# Fitting a helical minibinder to an ABC transporter ATPase

The surface this binder covers combines helices, short strands and loops, with leucines and phenylalanines lying among charged side chains. It belongs to the ATPase component of an ABC-type transport system from Lapidilactobacillus concavus.

Target sequence: MSFVSHGHTVIDHLNLKAEQGDFLAICGSEGSGKSALLKIISTLLEPTSGIVSITDDTAVRMGITAYRQQVAFCFQKPILFGRTVRDNLTFPFKLRHTTLDLGLVEQYFRAALLPATTMDRLICELSMGEKQLIVLIRNLLLLPKVLLLDEITADVDEQEKTQLHRLIQQAHQQGMMVIMATLDRGILPLATRHLKLANGKLESKVQTEDEMTNIIRL

Starting minibinder, 90 residues: MKEILEDILEMFEELAEEIEEDEDLSEEEKRERREQLFQIFRNLLSFAPDQPDLKGEDFERLRKMFNAGEADEEFIEIFRRVLERLIENA

Here is the predicted structure of the unmutated complex.
């Protein structure tokens, strides 16, 4: 697939295949196309040419709305709403007409080294790293099949980076496919595959001319 | 559903106002924030059980503007109209 923006090729004839249990670390300099690639996989951007699809275990192609529910995307700049952490964690379940699983919240807080009192903190009191932790947990609570992470460790301190690594590792261990665009070398031991993106193309040891599609198997 | 969509509109308006009234942000920074706001709320709406179908001329214009990186002040107003129509039709 390819993506062109403002007359410039951002993604150039890229082929990527990912499978259940993969943790892809995609490295590359600024302007390499990492964020555009993740946004295309999430269906936030439409590719200029080519296709993106996910099939379930039976190879049945899911519709766009069901696909979006299976794919979580954490942006480099976290956006939180409402007044409290609790507001942010509960609101998606209000939309679903369901209730928040507090046991699962406790598990993710423990994995992230966050005290239970975090639930009652005001959004305006949170650091950038704390906001990233809350957004990640908000997405994990929805139990997605695919977790897309766009430079979420870029603007956080070393302790917060460790906390994020712990959450990401737990998500992967629980069976989520992880695709992370990052310059964070600390993530490399956690990833199962390491890919480099340069000038909109993959320099991947797993990419071959025989891989003709961007199909992600769940 | 109508009450939940009204809550979404209120949250959208608060965040949009914070972007537009922040005198310390450059226009480029505001454009990036508007794009992120659209991405977050579009994704949030995908979790509704009736999965409100974002359709119509205004939504298609938003998609084109977003893909082109052209999220100006009008982009926010168009998205507000999309949300208002979802509420009206709910």
């Amino acid at each position: 697939m390819s993506f062109v923006s403002h007359g410039h090729t951002v993604i150039d004839h890229l082929n990527l295949k990912a499978e259940q249990g993969d943790f892809l670390a995609i490295c590359g300099s600024e302007g390499s196309g990492k964020s555009a690639l993740l946004k295309i996989i999430s269906t936030l951007l439409e590719p200029t040419s080519g296709i993106v699809s996910i099939t379930d275990d039976t190879a049945v192609r899911m519709g766009i709305t069901a696909y979006r529910q299976q794919v979580a995307f954490c942006f480099q700049k976290p956006i939180l709403f409402g007044r409290t952490v609790r507001d942010n964690l509960t609101f998606p379940f209000k939309l679903r007409h369901t209730t928040l699983d507090l046991g699962l919240v406790e598990q993710y807080f423990r994995a992230a080294l966050l005290p239970a009192t975090t639930m009652d903190r005001l959004i305006c009191e949170l650091s950038m790293g704390e906001k990233q932790l809350i957004v990640l947990i908000r997405n994990l609570l929805l139990l997605p099949k695919v977790l897309l992470l766009d430079e979420i460790t870029a603007d956080v301190d070393e302790q917060e980076k460790t906390q994020l690594h712990r959450l990401i590792q737990q998500a992967h261990q629980q069976g989520m496919m992880v695709i992370m665009a990052t310059l964070d070398r600390g993530i490399l031991p956690l990833a199962t595959r390491h890919l480099k993106l340069a000038n909109g193309k993959l320099e991947s040891k797993v990419q071959t001319e025989d891989e003709m599609t961007n199909i992600i198997r769940l | 559903m109508k009450e939940i969509l009204e809550d979404i509109l209120e949250m959208f308006e608060e965040l949009a106002e914070e972007i537009e009234e922040d005198e310390d942000l450059s226009e480029e920074e505001k454009r990036e924030r508007r794009e992120q706001l659209f991405q977050i709320f579009r994704n949030l709406l995908s979790f509704a059980p009736d999965q409100p179908d974002l359709k119509g001329e205004d939504f298609e214009r938003l998609r084109k503007m977003f893909n082109a990186g052209e999220a100006d002040e009008e982009f926010i107003e168009i998205f507000r109209r999309v949300l208002e129509r979802l509420i009206e039709n709910a």

All structures and binding effects here are computed predictions, and none is an experimental finding. Each step makes swaps in the parent, the best design so far. Target residues are always marked as such, and all others are the binder's.

## 1. L15D/M65K

Problem: L15 in helix 1 rests on target I79, while M65 in helix 3 has no steady contact. Is L15D/M65K predicted to retain, exceed or fall short of the parent's binding?

Solution: It falls short, and the parent stays. D15 only grazes target K77, and K65 touches nothing steadily. The binder shifts: M1 gains contacts, but I4 and L44 leave target L95 and M11 leaves target F91. That shift may be the cost, though neither swap is isolated.

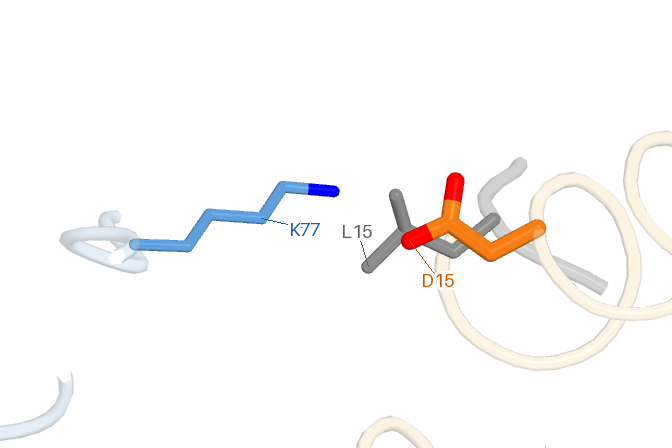
L15D near target K77, with the old binder overlaid on the new pose, the old side chain gray, the new one orange and target residues blue. In every panel, a dashed line is a polar contact in that particular model; the text follows the consensus of the predictions, so the two can differ.

## 2. F38Y/R42F

Problem: In helix 2, F38 has no steady contact and R42 sits near the like charge of target R68. What does F38Y/R42F do to predicted affinity?

Solution: It leaves it about the same, so the parent stays. F42 lies against target R68, Y38 makes no steady contact, and Q51 leaves target T65. Any relief of repulsion brings no apparent net gain.

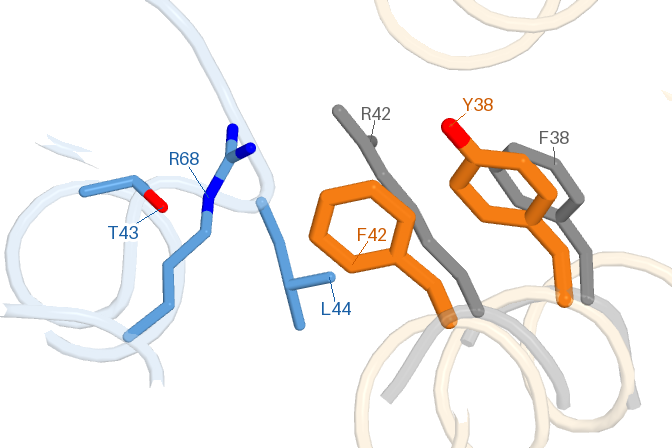
R42F and F38Y with target T43, L44 and R68.

## 3. F47L

Problem: F47 in helix 2 contacts target Q69, R96 and L142. Is the F47L variant predicted to bind worse than the parent?

Solution: No, better, and it becomes the parent. L47 gives up target Q69, keeps target R96 and L142, and adds target P92 and L95. The smaller, branched side chain probably fits this largely nonpolar pocket better than a flat ring.

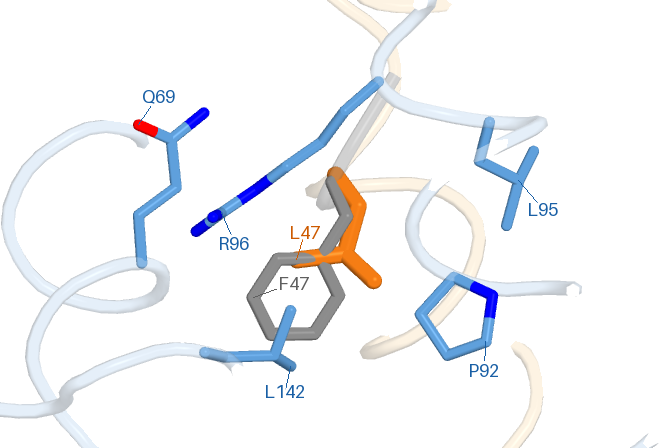
F47L with target Q69, P92, L95, R96 and L142.

## 4. D7P/L37M/L44I

Problem: D7 in helix 1 touches target F91. In helix 2, L37 grazes target I79 and L44 meets target F81 and L95. Is D7P/L37M/L44I likely to strengthen binding?

Solution: No, it probably weakens it greatly, and is discarded. P7 and M37 have no steady contacts, I44 trades target L95 for F91, and M11, Q36 and S46 lose contacts. Proline lacks the backbone NH that a helix uses for hydrogen bonding, making it one suspect among three.

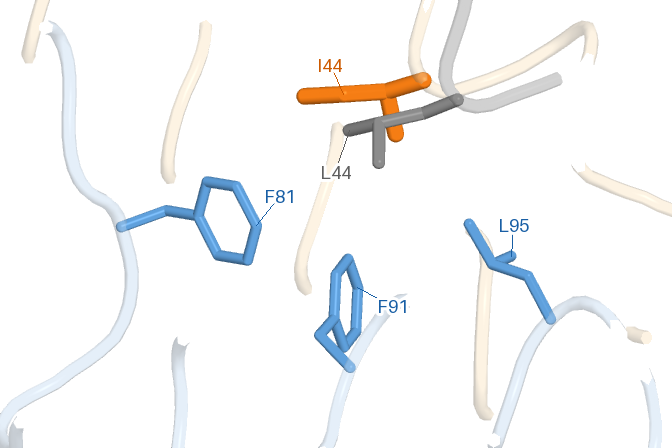
L44I with target F81, F91 and L95.

## 5. A48V

Problem: A48, in the loop after helix 2, brushes target L95. After A48V, does the modelled binder hold on more or less avidly?

Solution: Apparently neither, and A48 stays. Valine also just brushes target L95, so its extra carbons seem to bury little. I4 and D53 gain contacts while L44 leaves target F81.

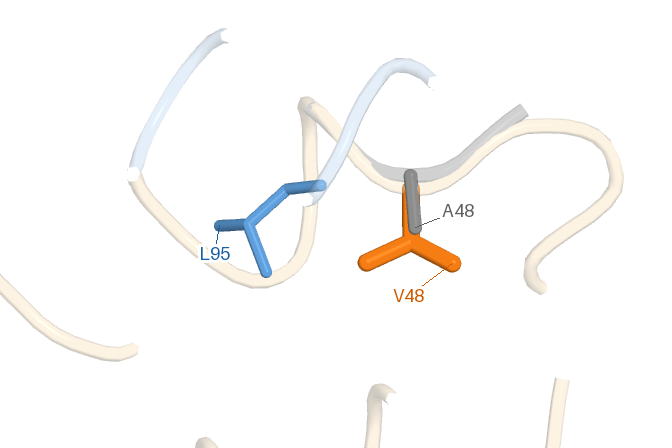
A48V with target L95.

## 6. Q51E

Problem: Q51, in the same loop, rests on target T65. Does Q51E retain, exceed or fall short of the parent's predicted binding?

Solution: It retains it, and the parent stands. E51 scarcely reaches target T65, and the backbone hydrogen bond from S46 to target Q69 disappears. Neither contact seems decisive.

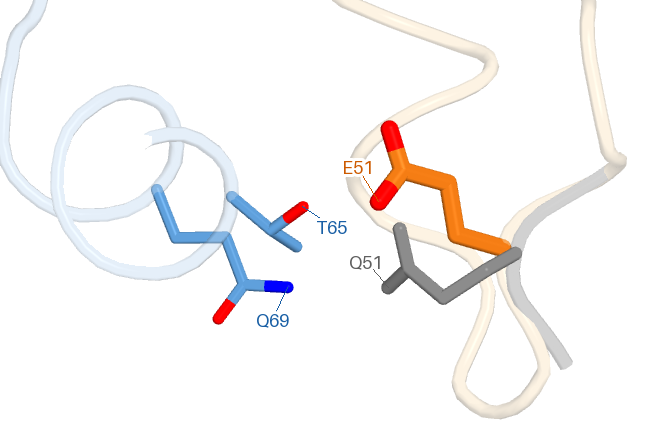
Q51E with target T65 and Q69.

## 7. D7V/L47F/Q51T

Problem: D7 touches target F91, L47 meets target P92, L95, R96 and L142, and Q51 touches target T65. What does D7V/L47F/Q51T do to computed affinity?

Solution: It reduces it, and the swaps are dropped. V7 keeps target F91, T51 has no steady contact, and F47 again trades target P92 and L95 for Q69. Undoing step 3 is the likeliest cause.

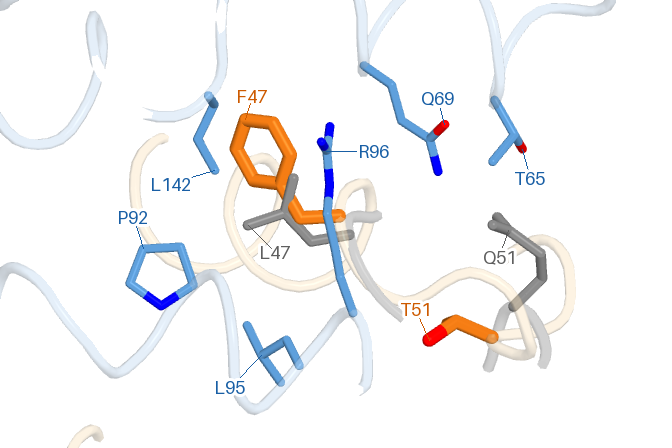
L47F and Q51T with target T65, Q69, P92, L95, R96 and L142.

## 8. I8L/D53E

Problem: I8 in helix 1 lies on target F91, and loop residue D53 has no steady contact. Is I8L/D53E a worse binder in the model?

Solution: No, it is better, and both swaps carry forward. L8 spans target F91 and L95, while E53 grazes target T65. M1 gains target H97, and I4 replaces D7 on target F91. Leucine may seat helix 1 more snugly, though the two swaps share the credit.

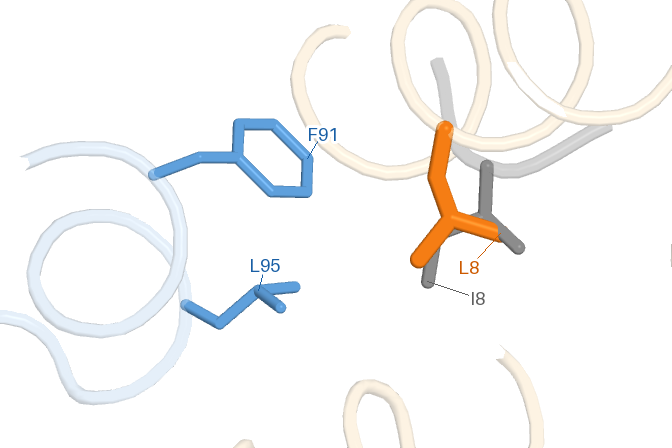
I8L with target F91 and L95.

## 9. L37Y/L44Q/L47K

Problem: L37 grazes target I79, L44 meets target F81 and L95, and L47 meets target P92, R96 and L142. Is L37Y/L44Q/L47K likely to strengthen binding?

Solution: No, the prediction is far weaker, and the parent stays. Y37 still only grazes, Q44 loses target F81, and K47 exchanges its pocket contacts for a hydrogen bond to the backbone of target V71. Helix 1 loses contacts too. Polar groups probably suit this greasy patch poorly, though Y37 may also contribute.

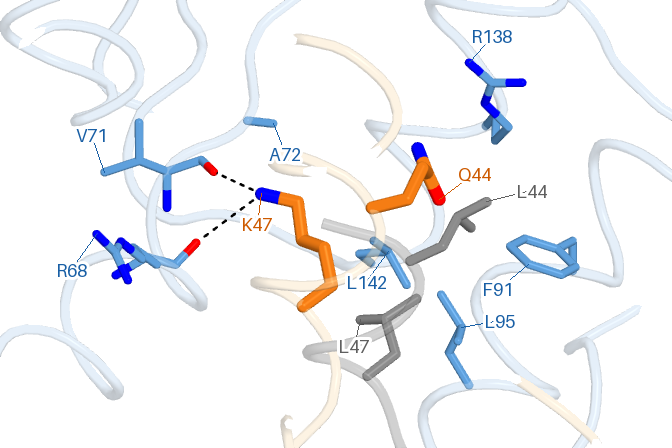
L47K and L44Q with target R68, V71, A72, F91, L95, R138 and L142.

## 10. Q36W/L47M

Problem: Q36 in helix 2 lies on target F75, and L47 occupies its pocket. After Q36W/L47M, is predicted binding more or less avid?

Solution: Much less avid, it seems, so both are dropped. W36 touches target F75 and K77, while M47 keeps target P92 and L142 but loses R96. A bulky indole or a floppier pocket residue could be responsible, but these modest contact changes hardly explain so large a loss.

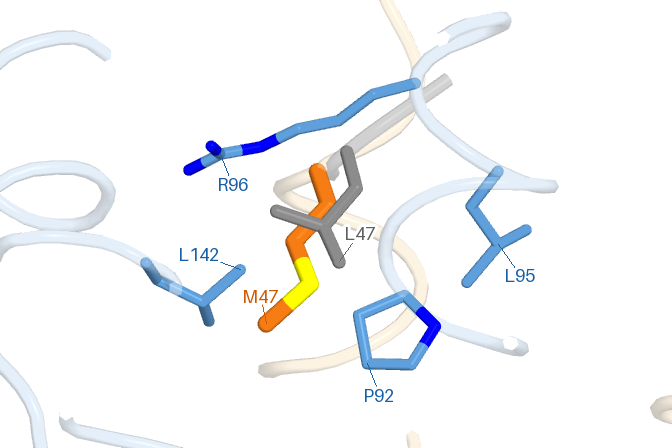
L47M with target P92, L95, R96 and L142.

## 11. I4R/R33E

Problem: I4 in helix 1 contacts target F91, K94 and L95, and R33 in helix 2 skims target K77 and I79. Is I4R/R33E expected to retain, exceed or fall short of the parent's binding?

Solution: It falls short and is set aside. R4 hydrogen-bonds to the backbone of target K94 and reaches target H97, but leaves target F91, which D7 regains. E33 merely skims target K77. Placing a positive charge beside a lysine and a nonpolar patch may outweigh the new bond.

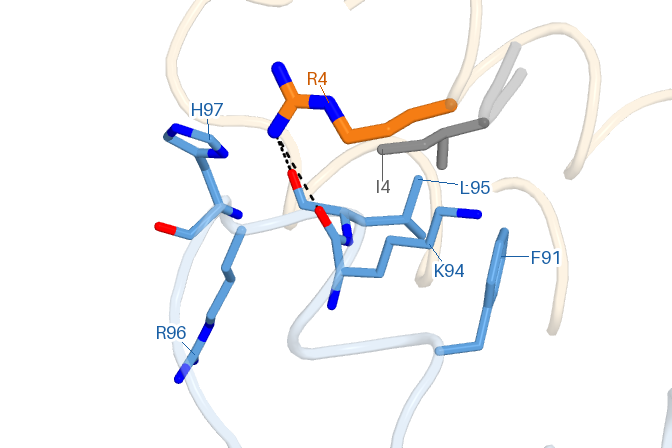
I4R with target F91, K94, L95, R96 and H97.

## 12. A48F/R63D/N67L

Problem: A48 brushes target L95. In helix 3, R63 forms a salt bridge with target E46, while N67 touches target L45 and E46 and hydrogen-bonds to the latter's backbone. What does A48F/R63D/N67L do to predicted affinity?

Solution: It reduces it, and the parent stays. F48 settles on target L95, D63 pairs with target R68 instead, and L67 keeps both neighbors, with a backbone-to-backbone bond to target E46. However, L8 leaves target L95 and F66 leaves target L45. The new contacts may displace better ones.

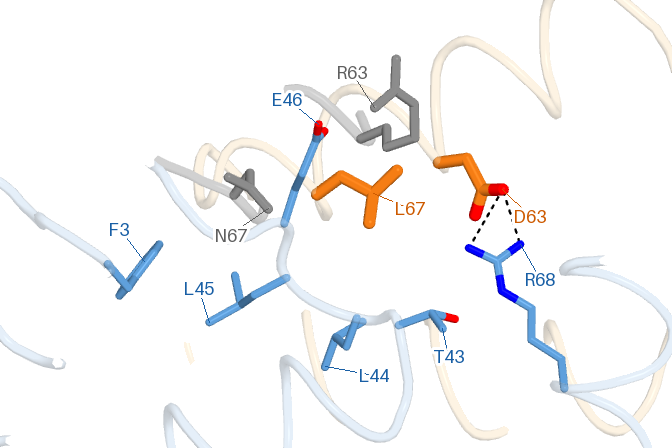
N67L and R63D with target F3, T43, L44, L45, E46 and R68.

## 13. L37F

Problem: L37 makes only glancing contact with target I79. Is the L37F variant predicted to bind worse?

Solution: Yes, far worse, and L37 stays. F37 does press on target I79, but M1 leaves target H97 and L8 leaves target L95. Leucine may help hold the binder's helices in place, which would also fit steps 4 and 9.

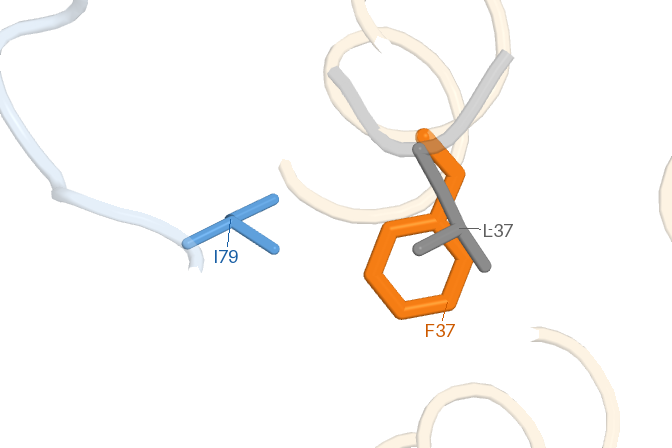
L37F with target I79.

## 14. M11Y/Q39Y/F66I

Problem: M11 in helix 1 contacts target F81 and F91, Q39 in helix 2 contacts target L44 and F75, and F66 in helix 3 contacts target L44 and L45. Is M11Y/Q39Y/F66I likely to strengthen binding?

Solution: Yes, likely, and it becomes the parent. Y11 adds target G82, Y39 adds target S42 and F73, and I66 keeps only target L44. D7 and F38 gain contacts, and R42 hydrogen-bonds to the backbone of target S42. The tyrosines plausibly cover these aromatic patches more fully, but no swap is tested alone.

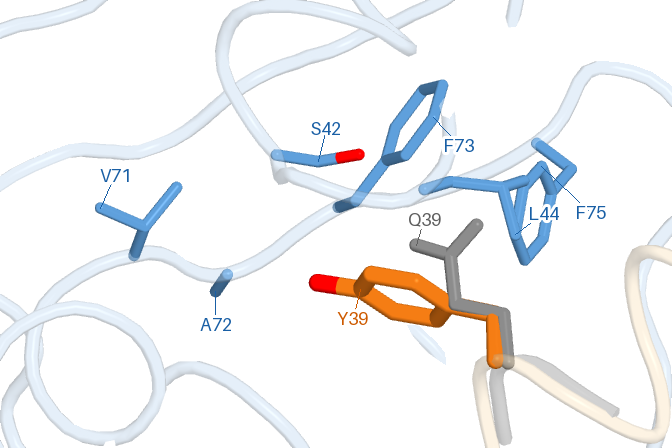
Q39Y with target S42, L44, V71, A72, F73 and F75.

## 15. I4L/E35M/N43Q

Problem: I4 touches target F91, K94 and L95. In helix 2, E35 forms a salt bridge with target K39, and N43 skims target R68 and V71. After I4L/E35M/N43Q, is modelled binding more or less avid?

Solution: Apparently neither, so the parent stands. L4 loses target F91, M35 lies on target K39 and L44, and Q43 hydrogen-bonds to the backbone of target R68. Gains and losses may cancel.

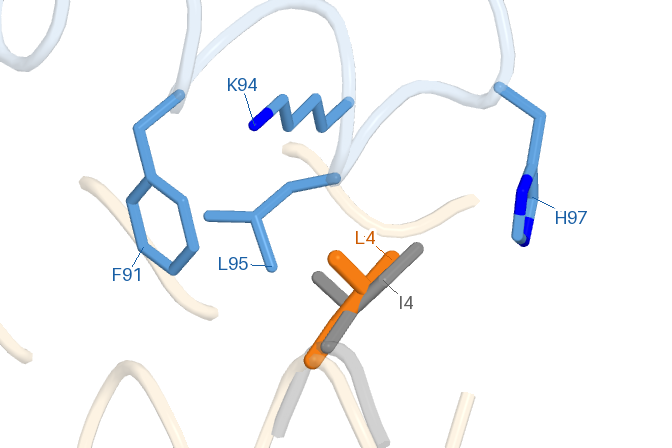
I4L with target F91, K94, L95 and H97.

## 16. I4L/L15D

Problem: I4 has the same three neighbors, and L15 now touches target I79 and F81. Does I4L/L15D retain, exceed or fall short of the parent's predicted binding?

Solution: It retains it, and the parent is kept. L4 again loses target F91, D15 holds only target F81, and Q36 and R42 each lose a contact. Aspartate is tolerated here, so the loss in step 1 may reflect M65K or the earlier parent.

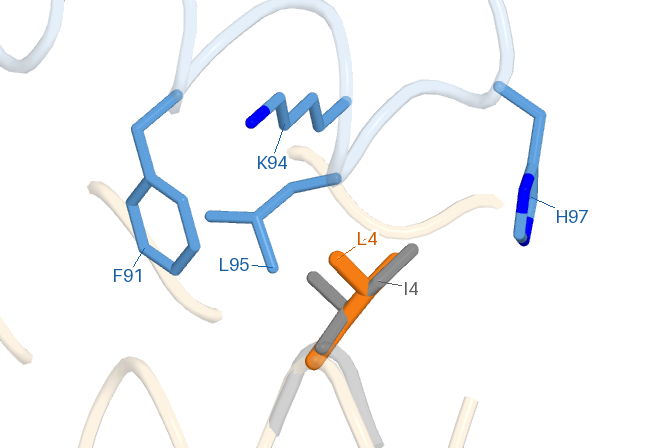
I4L with target F91, K94, L95 and H97.

## 17. E35M

Problem: E35 pairs with target K39. What does E35M alone do to predicted affinity?

Solution: It leaves it essentially unchanged, and E35 stays. M35 only skims target K39, L44 and L45, and Q36 leaves target I79. The salt bridge seems dispensable, perhaps because water competes for both charges.

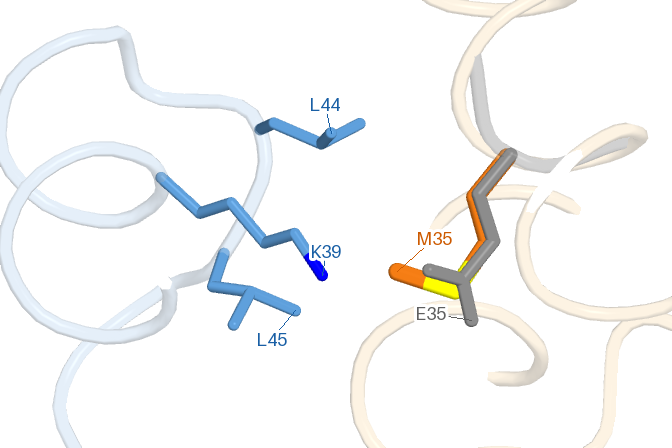
E35M with target K39, L44 and L45.

## What this target wants

The best design comes from step 14 and carries I8L/M11Y/Q39Y/F47L/D53E/F66I. It is predicted to bind far better than the start, with a confidently modelled interface.

Final sequence: MKEILEDLLEYFEELAEEIEEDEDLSEEEKRERREQLFYIFRNLLSLAPDQPELKGEDFERLRKMINAGEADEEFIEIFRRVLERLIENA

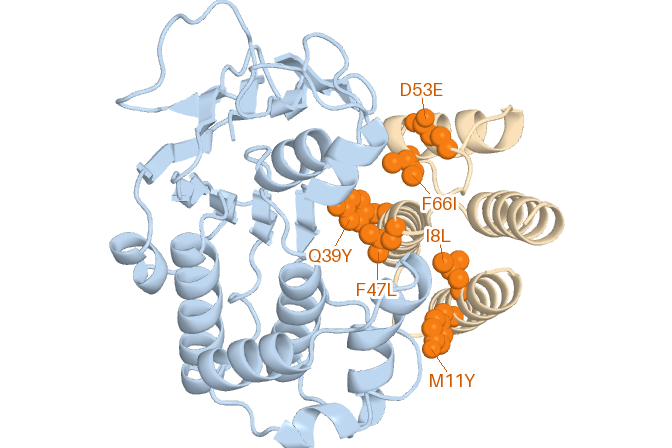
The final complex, with the target pale blue, the binder pale orange and side chains that differ from the start as orange spheres.

The predictions favor branched nonpolar side chains around target F91, P92 and L95, supplied by I4, L8, L44 and L47. Leucine at 47 has the clearest support. They also favor, as part of a joint change, tyrosines at 11, against target F81 and F91, and at 39, against target F73 and F75. I40 covers target F75 and I79, while R63 and N67 give target E46 polar partners worth keeping.

Positions 35 and 51 appear tolerant, as does 15 in the final design. The predictions argue against replacing L37, particularly with a ring, and, less cleanly, against proline in helix 1, tryptophan at 36, and polar or charged side chains at 4, 44 and 47. A new contact seems to help only when the rest of the interface stays well seated.